# Antibody mutations against a sigma-70 family sigma factor

The target is a bacterial sigma-70 family RNA polymerase sigma factor, possibly a single domain of it.

Target sequence: MSADVTANPPAREDTPESTDAVVDRVVVQQTLDQLGPPQDEILRMAYTEDLPLKTIAERLDMPLGTVKSHIHRGLARMRKSLEVHND

Starting antibody Fv, with heavy and light chains each numbered sequentially: VH: QVQLVESGGGLVKPGGSLRLSCVSSGFIFSESLMSWVRQAPGGGLEWVANISARRGYVYYVDSVKGRFTSSRDNTKNSLFLQLNSLRAEDTGIYYCTRSNDDSYNWGQGTLVTVSS VL: DVVLTQSPLSLPVILGQPASISCRSSQSLGDPDNPDALNWFQQRPGQSPRRLIYKVSERDSGVPERFSGSGSGTDFTLEISRVEAEDVGIYYCMQDWIYPLTFGQGTKVEIK

Modelled complex:
Amino acid sequence: MSADVTANPPAREDTPESTDAVVDRVVVQQTLDQLGPPQDEILRMAYTEDLPLKTIAERLDMPLGTVKSHIHRGLARMRKSLEVHND
Amino acid sequence: QVQLVESGGGLVKPGGSLRLSCVSSGFIFSESLMSWVRQAPGGGLEWVANISARRGYVYYVDSVKGRFTSSRDNTKNSLFLQLNSLRAEDTGIYYCTRSNDDSYNWGQGTLVTVSS
Amino acid sequence: DVVLTQSPLSLPVILGQPASISCRSSQSLGDPDNPDALNWFQQRPGQSPRRLIYKVSERDSGVPERFSGSGSGTDFTLEISRVEAEDVGIYYCMQDWIYPLTFGQGTKVEIK
């Protein structure tokens, strides 16, 4: 099962965490680590910590348009990386 | 009162190096976004670098990447810009600036002249 | 890179009369949820620049009400409702929406 890197994926319902879900989280974490700064930190803040993009921009002292650009490019790079590592 | 004082400018031949400093007071330096902005002899302003308060990220305009390095020392309220491989087009007044939500402050500038 | 084009580049004015400076951006400087990231700076002769306006229309502290900013998308304007002698200098627009941060070429305001 490929990790879904698009915004707002559906939450898993009321089931114990499966082996596939654990593996998918590990692959997503490894893919994030491969991005490097600042994209890895920006994507963690946006999608793992659910921070608003304006808050990310303030915390990083980075223009908001630059934050959005990094997210767009970082997600594209993650999609390519996950295609290579597909299960 | 916010103060930003640049120093280290001078006359240097192409290919030479200079180190600029900006000493600050009157605000919490460790929490402030700091920048270098330069002004060409004709008056044009060019952003050179941003040095984030958090994470130590430094972003440069492309024309100086690989030649200029900026850093900050929060214990000395100081910002630095190392200028290497200088070119005639780097000639100008170099300003240290401080930005936060409610203010934007400039130092007086230090003159860098790159000439044969 | 975002290019900011100012017009006019030289603006002779008459004391007490209005003045207007245009800044055009090569791309949008914002999104629907945020003010556009367009700023105006003034540089009086022999001085460092000073910010007048941020977020298109917000005056910085201590900036006289005769300065106002407007615009959206790619077209922005700085207006001086009644020019005073101390308004002589060079005015720059600047965008901080996306790296690299960029300035307009400057508009030199001088008294006729």

All structures and binding effects described here are computed predictions, not measurements.

## CDR-L3 and the target's P63–K68 stretch

Round 1. Is light D96S/Y99M a stronger or weaker binder than the starting design, our first baseline?

Prediction: Much weaker. In CDR-L3, light D96 only grazes target P63, while light Y99 packs against P63 and T66 and hydrogen-bonds to T66 through its backbone. The variant has no reliable pose. Losing the ring is a plausible cause, but the two mutations cannot be separated.

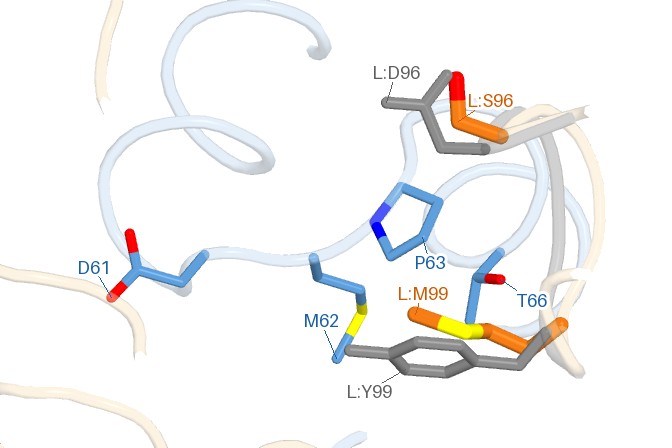
Light D96S/Y99M overlaid on the baseline pose near target D61, M62, P63 and T66, with old side chains gray, new ones orange and target residues blue. Here and below, any dashes link polar atoms that lie close in one sampled model; the text counts only contacts that most of the models share.

Round 2. Does light W97I lose affinity for the target?

Prediction: Yes, a great deal. Light W97 lies against target L64, G65 and K68 and forms backbone-to-backbone hydrogen bonds with G65 and T66. With isoleucine, no dependable pose emerges. Hydrophobicity alone seems unable to replace a broad, flat ring.

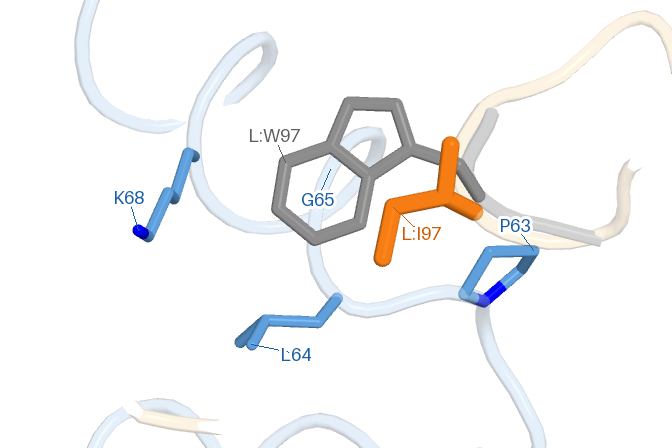
Light W97I beside target P63, L64, G65 and K68.

## The heavy-chain side of the interface

Round 3. Which binds more tightly, heavy S52H/D102Y or the baseline?

Prediction: The variant, which becomes the baseline. In CDR-H2, heavy S52 rests on target D61; the longer histidine hydrogen-bonds to the backbone of target L60 and packs on M62, though heavy A53 loses its backbone bond to D61. Heavy position 102, in CDR-H3, makes no steady contact before or after. The histidine's reach may help, but so might removing an acid.

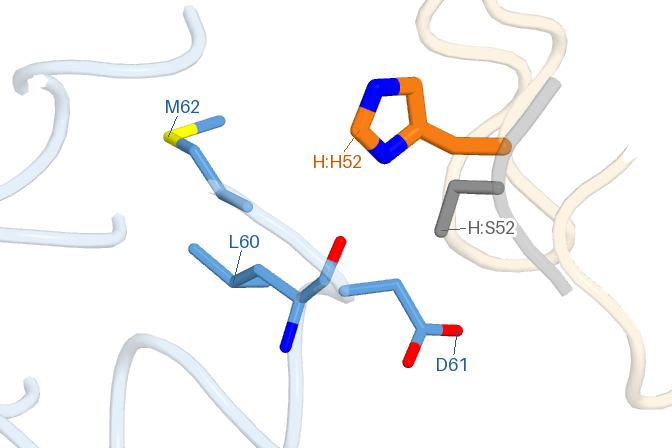
Heavy S52H beside target L60, D61 and M62.

Round 4. If you try heavy R55Y, what do you anticipate for binding?

Prediction: Essentially no change, so the baseline stays. Heavy R55, in CDR-H2, packs on target E41 and forms a salt bridge with it. Tyrosine gives up the charge pair but spreads across E41, M45 and L60, apparently an even trade.

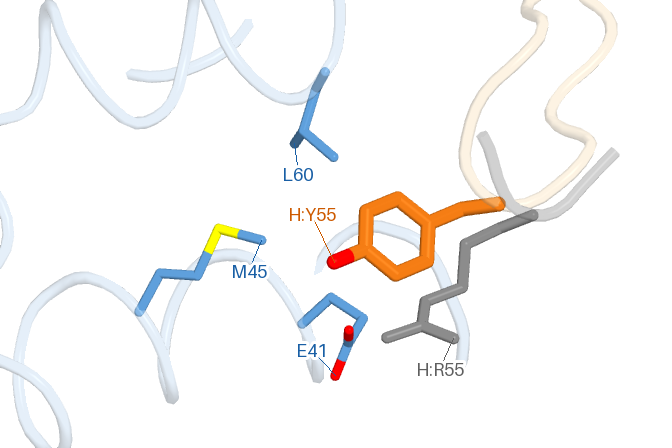
Heavy R55Y beside target E41, M45 and L60.

Round 5. With heavy R55Y and light N34H, does the binder hold the target any differently?

Prediction: Not really, and neither mutation is kept. Heavy Y55 again trades the salt bridge for packing. In CDR-L1, light H34 keeps the asparagine's contact with target L64 and adds K54, while heavy Y57 loses its hydrogen bond to E41. Touching more residues need not improve a design.

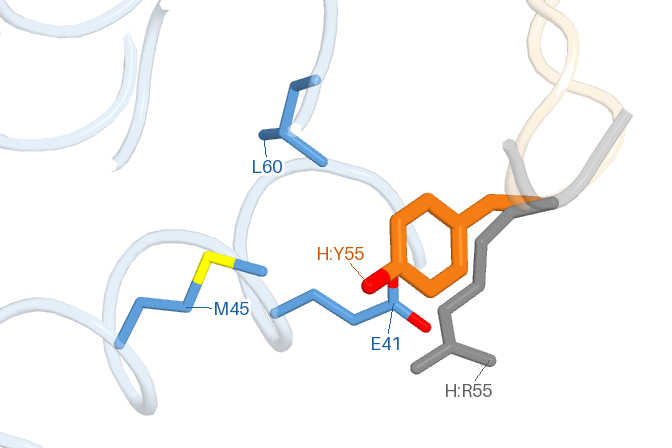
Heavy R55Y with target E41, M45 and L60.

## Light positions 96 to 98

Round 6. Is light W97N a stronger or weaker binder than the baseline?

Prediction: Far weaker, with no trustworthy pose. A small polar amide probably cannot cover target L64, G65 and K68 as tryptophan does. Asparagine offers the same backbone groups, so the ring may be what positions them for bonding.

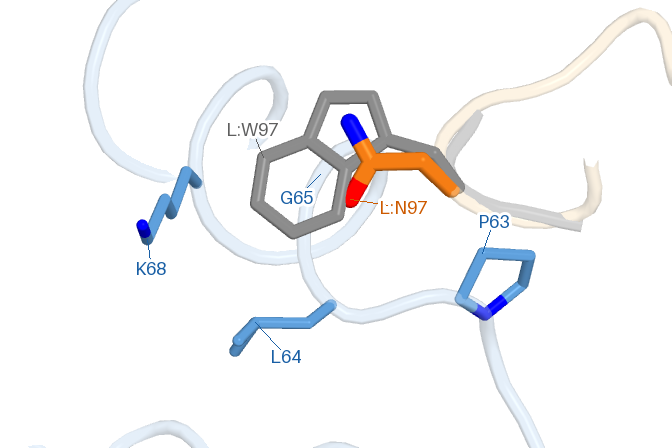
Light W97N beside target P63, L64, G65 and K68.

Round 7. Does light D96H lose affinity?

Prediction: No, it gains affinity and becomes the baseline. Where aspartate only brushes target P63, histidine packs against it, and heavy Y59 gains a hydrogen bond to target H70. A largely uncharged ring plausibly suits proline's nonpolar surface better than a carboxylate does.

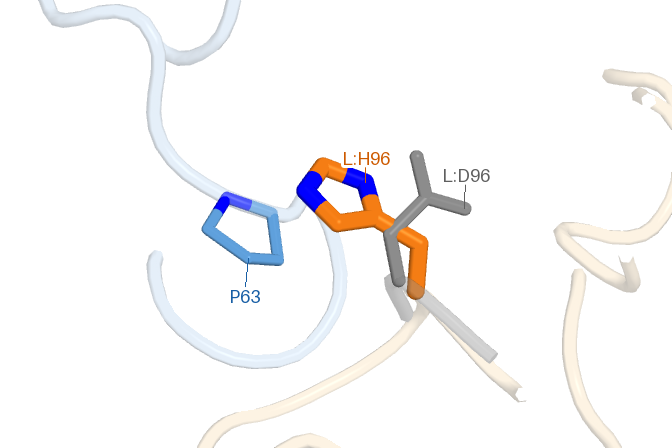
Light D96H beside target P63.

Round 8. Which binds more tightly, light I98P or the baseline?

Prediction: The baseline, by a wide margin. Light I98 packs on target G65 and T66, at the start of a helix. The proline variant finds no convincing pose; proline has less reach and may distort a loop whose neighboring residues bind through their backbones.

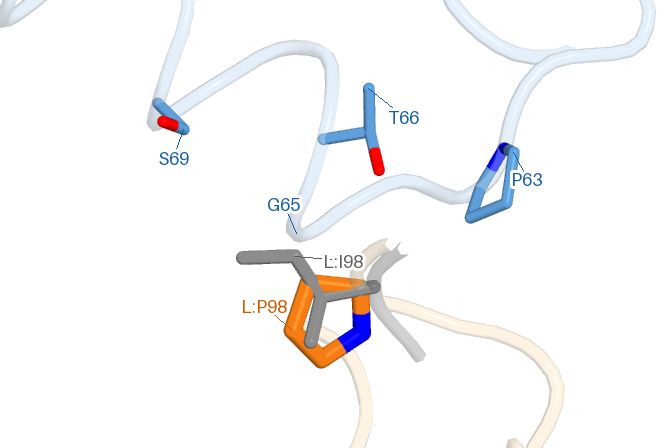
Light I98P overlaid on the baseline pose near target P63, G65, T66 and S69.

Round 9. What do you anticipate from light I98Y?

Prediction: A steep decline. Isoleucine's fit against target G65 and T66 gives way to an uncertain pose. Tyrosine may be too bulky here, suggesting that this position depends on shape.

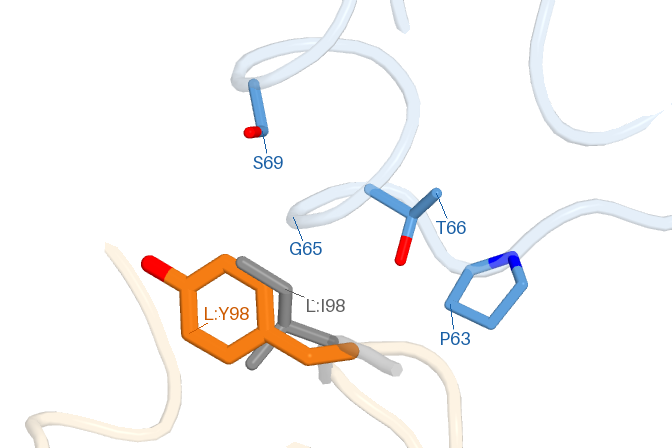
Light I98Y beside target P63, G65, T66 and S69.

## CDR-H3 and the surrounding loops

Round 10. With heavy R55Y/S103I, does the binder hold the target any differently?

Prediction: Yes, it holds on better, and both mutations join the baseline. Heavy Y55 replaces the salt bridge with a hydrogen bond to target E41 and packs on E41 and L60, while heavy Y57 loses its bond to E41.

Neither serine nor isoleucine at heavy 103 contacts the target steadily, yet neighboring heavy Y102 now hydrogen-bonds to the backbone of target D61 and M62 and packs on P63. Since R55Y is neutral on an earlier baseline, S103I may help by repositioning CDR-H3, but it is never tried alone.

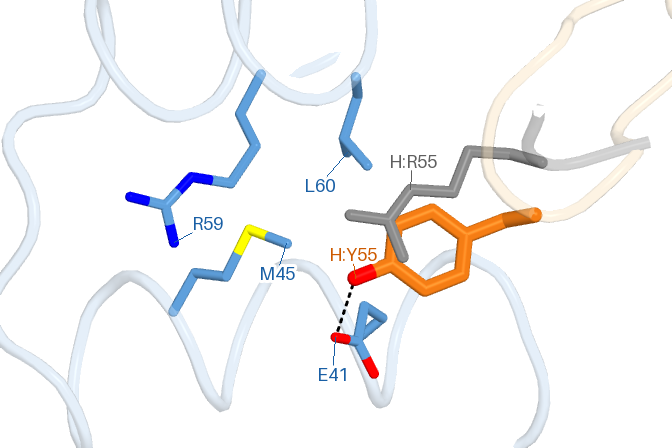
Heavy R55Y beside target E41, M45, R59 and L60.

Round 11. Is heavy Y102N with light Y99Q a stronger or weaker binder than the baseline?

Prediction: Much weaker, and no credible pose remains. Both tyrosines pack on target P63, with heavy Y102 also bonding to D61 and M62, and light Y99 to T66. Amides can hydrogen-bond but probably cannot replace the rings' packing. Either loss could be responsible.

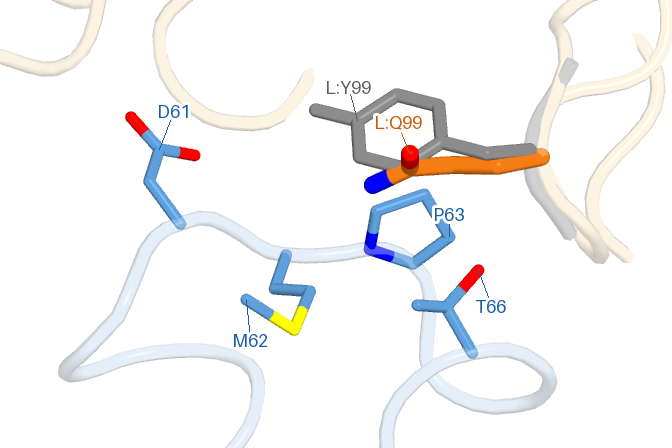
Light Y99Q overlaid on the baseline pose near target D61, M62, P63 and T66.

Round 12. Does heavy R54E with light I98A lose affinity?

Prediction: Yes, heavily. In CDR-H2, heavy position 54 barely reaches target R59 with either charge, so no salt bridge forms. Light A98 only skims P63 and T66, where isoleucine packs on G65 and T66. Heavy H52 gains contact with target D61, and heavy Y57 leaves M62. The shortened light side chain is the likelier cause, though it is not isolated.

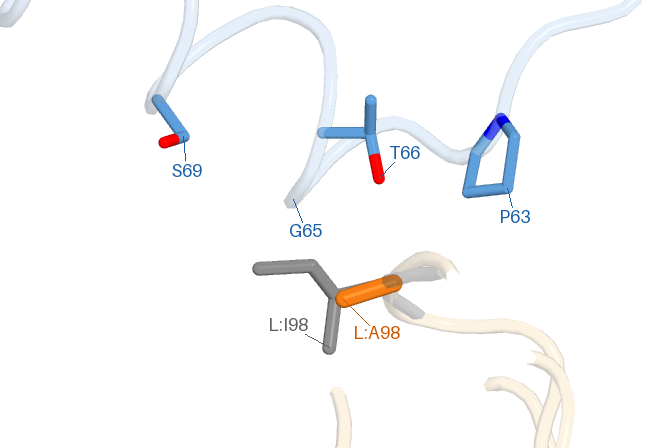
Light I98A beside target P63, G65, T66 and S69.

Round 13. Which binds more tightly, light N34G/Y99Q or the baseline?

Prediction: The baseline, by far. Glycine removes the side chain resting on target L64 and may loosen CDR-L1, while glutamine removes the ring on P63 and T66. The pose becomes unreliable, and the blame cannot be divided.

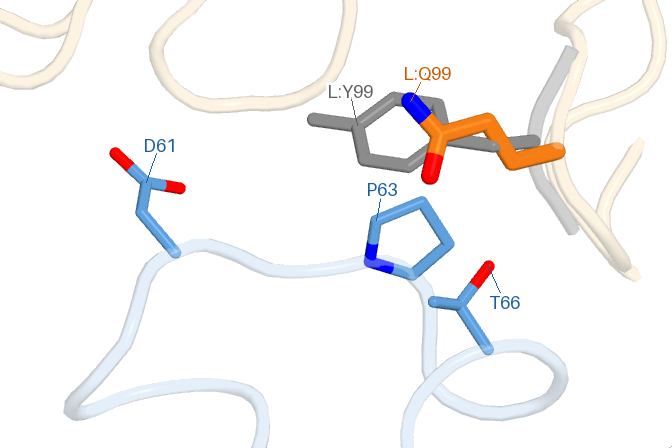
Light Y99Q overlaid on the baseline pose near target D61, P63 and T66.

Round 14. What do you anticipate from heavy Y102D with light I98V?

Prediction: A large decline. Heavy D102 keeps none of the tyrosine's contacts with target D61, M62 and P63. Light V98, one carbon shorter than isoleucine, retains G65 but loses T66. Heavy H52, heavy Y59 and light W97 also lose their contacts with target M62, H70 and K68, respectively, suggesting a wider loosening.

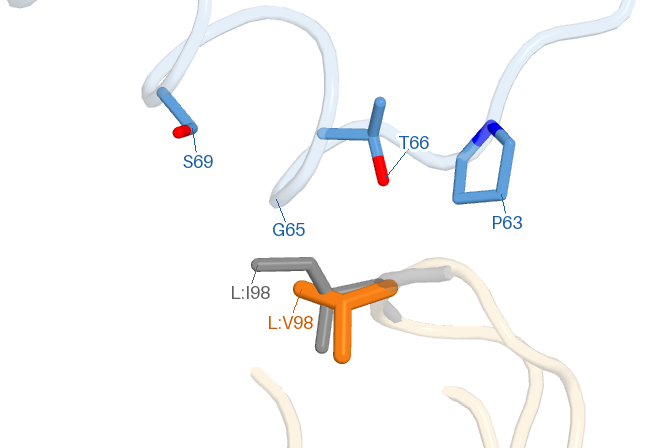
Light I98V beside target P63, G65, T66 and S69.

Round 15. With heavy Y102D alone, does the binder hold the target any differently?

Prediction: Yes, it loses much of its hold. The tyrosine's hydrogen bonds and packing vanish, and heavy D101 now sits near target D61, where like charges may repel. Light H96 packs on P63 without making up the loss. This reversion shows how much the baseline relies on heavy Y102, and leaves the cost of I98V in round 14 unknown.

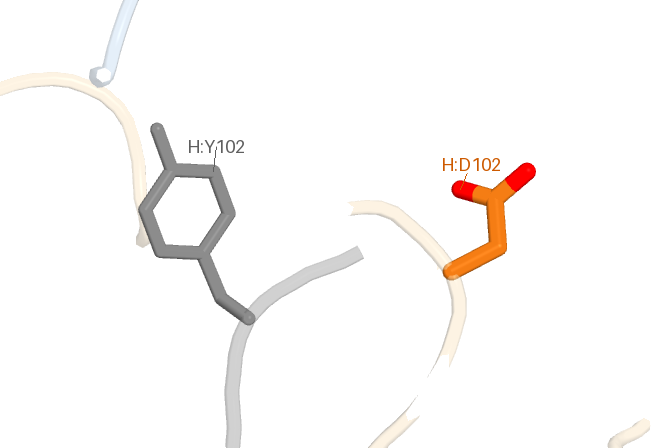
Heavy Y102D with the earlier binder overlaid on the new pose, and no target residue close enough to draw.

Round 16. Is heavy Y59I with light Y99M a stronger or weaker binder than the baseline?

Prediction: Far weaker, with no well-defined pose. Heavy Y59, in CDR-H2, packs on target M62 and hydrogen-bonds to H70, a bond isoleucine's side chain cannot make. Methionine again replaces the light-chain ring on P63 and T66. Either mutation, or both, could explain the drop.

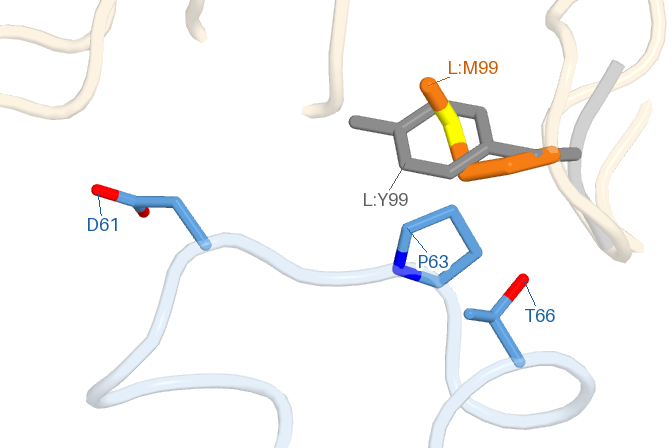
Light Y99M beside target D61, P63 and T66.

Round 17. Does heavy S99L lose affinity?

Prediction: Yes, sharply. Heavy S99, at the base of CDR-H3, hardly touches target D61, and leucine makes no steady contact. However, heavy Y102 loses its hold on D61, M62 and P63. The extra bulk probably shifts the loop.

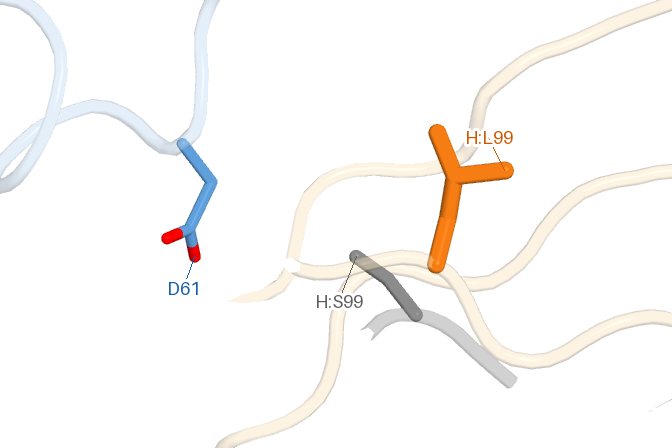
Heavy S99L beside target D61.

Round 18. Which binds more tightly, light D31A/W97Y or the baseline?

Prediction: Neither; they look equivalent, and the baseline stays. In CDR-L1, light D31 forms a salt bridge with target K68, whereas alanine only brushes L64 and K68. Light Y97 also loses K68 but preserves tryptophan's packing on L64 and G65 and the backbone bond to G65. An aromatic ring seems to suffice, with the K68 contacts dispensable in this pairing.

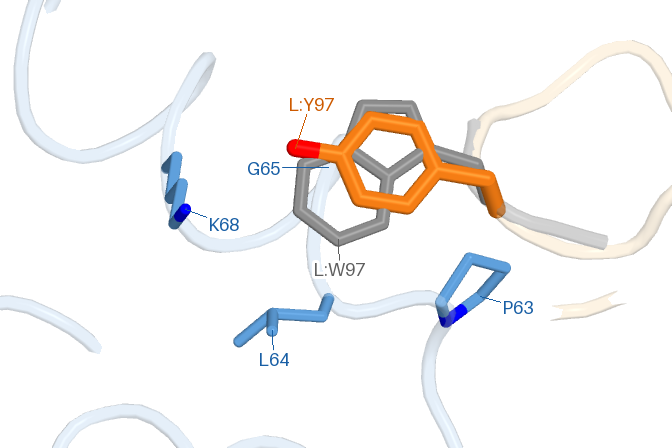
Light D31A/W97Y, showing position 97 beside target P63, L64, G65 and K68.

## What the target wants from a binder

The best design comes from round 10 and carries heavy S52H/R55Y/D102Y/S103I and light D96H. It is predicted to bind far better than the start, with a confidently modelled interface.

Final sequences: VH: QVQLVESGGGLVKPGGSLRLSCVSSGFIFSESLMSWVRQAPGGGLEWVANIHARYGYVYYVDSVKGRFTSSRDNTKNSLFLQLNSLRAEDTGIYYCTRSNDYIYNWGQGTLVTVSS VL: DVVLTQSPLSLPVILGQPASISCRSSQSLGDPDNPDALNWFQQRPGQSPRRLIYKVSERDSGVPERFSGSGSGTDFTLEISRVEAEDVGIYYCMQHWIYPLTFGQGTKVEIK

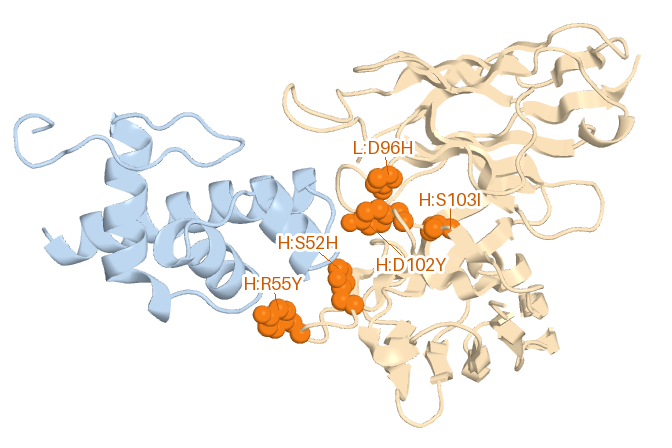
The final complex, with the target pale blue, the binder pale orange and side chains that differ from the start as orange spheres.

The predictions favor rings gathered around the target's L60–T66 stretch, backed by hydrogen bonds to its backbone. On the light chain, that means tryptophan or possibly tyrosine at 97, isoleucine at 98, and histidine over aspartate at 96, although its P63 contact is not steady in the final model. Light Y99 also looks worth keeping, though it is only ever changed alongside another residue.

On the heavy chain, they favor Y102 against target D61–P63, with a small serine at 99. H52 and I103 each arrive in a pair predicted to improve binding. Y55 and Y57 cover the target's P37, P38 and E41, and Y59 reaches M62 and H70. The salt bridges to target E41 and K68 appear replaceable.

The predictions disfavor isoleucine or asparagine at light 97, proline or tyrosine at light 98, aspartate at heavy 102, and extra bulk at heavy 99.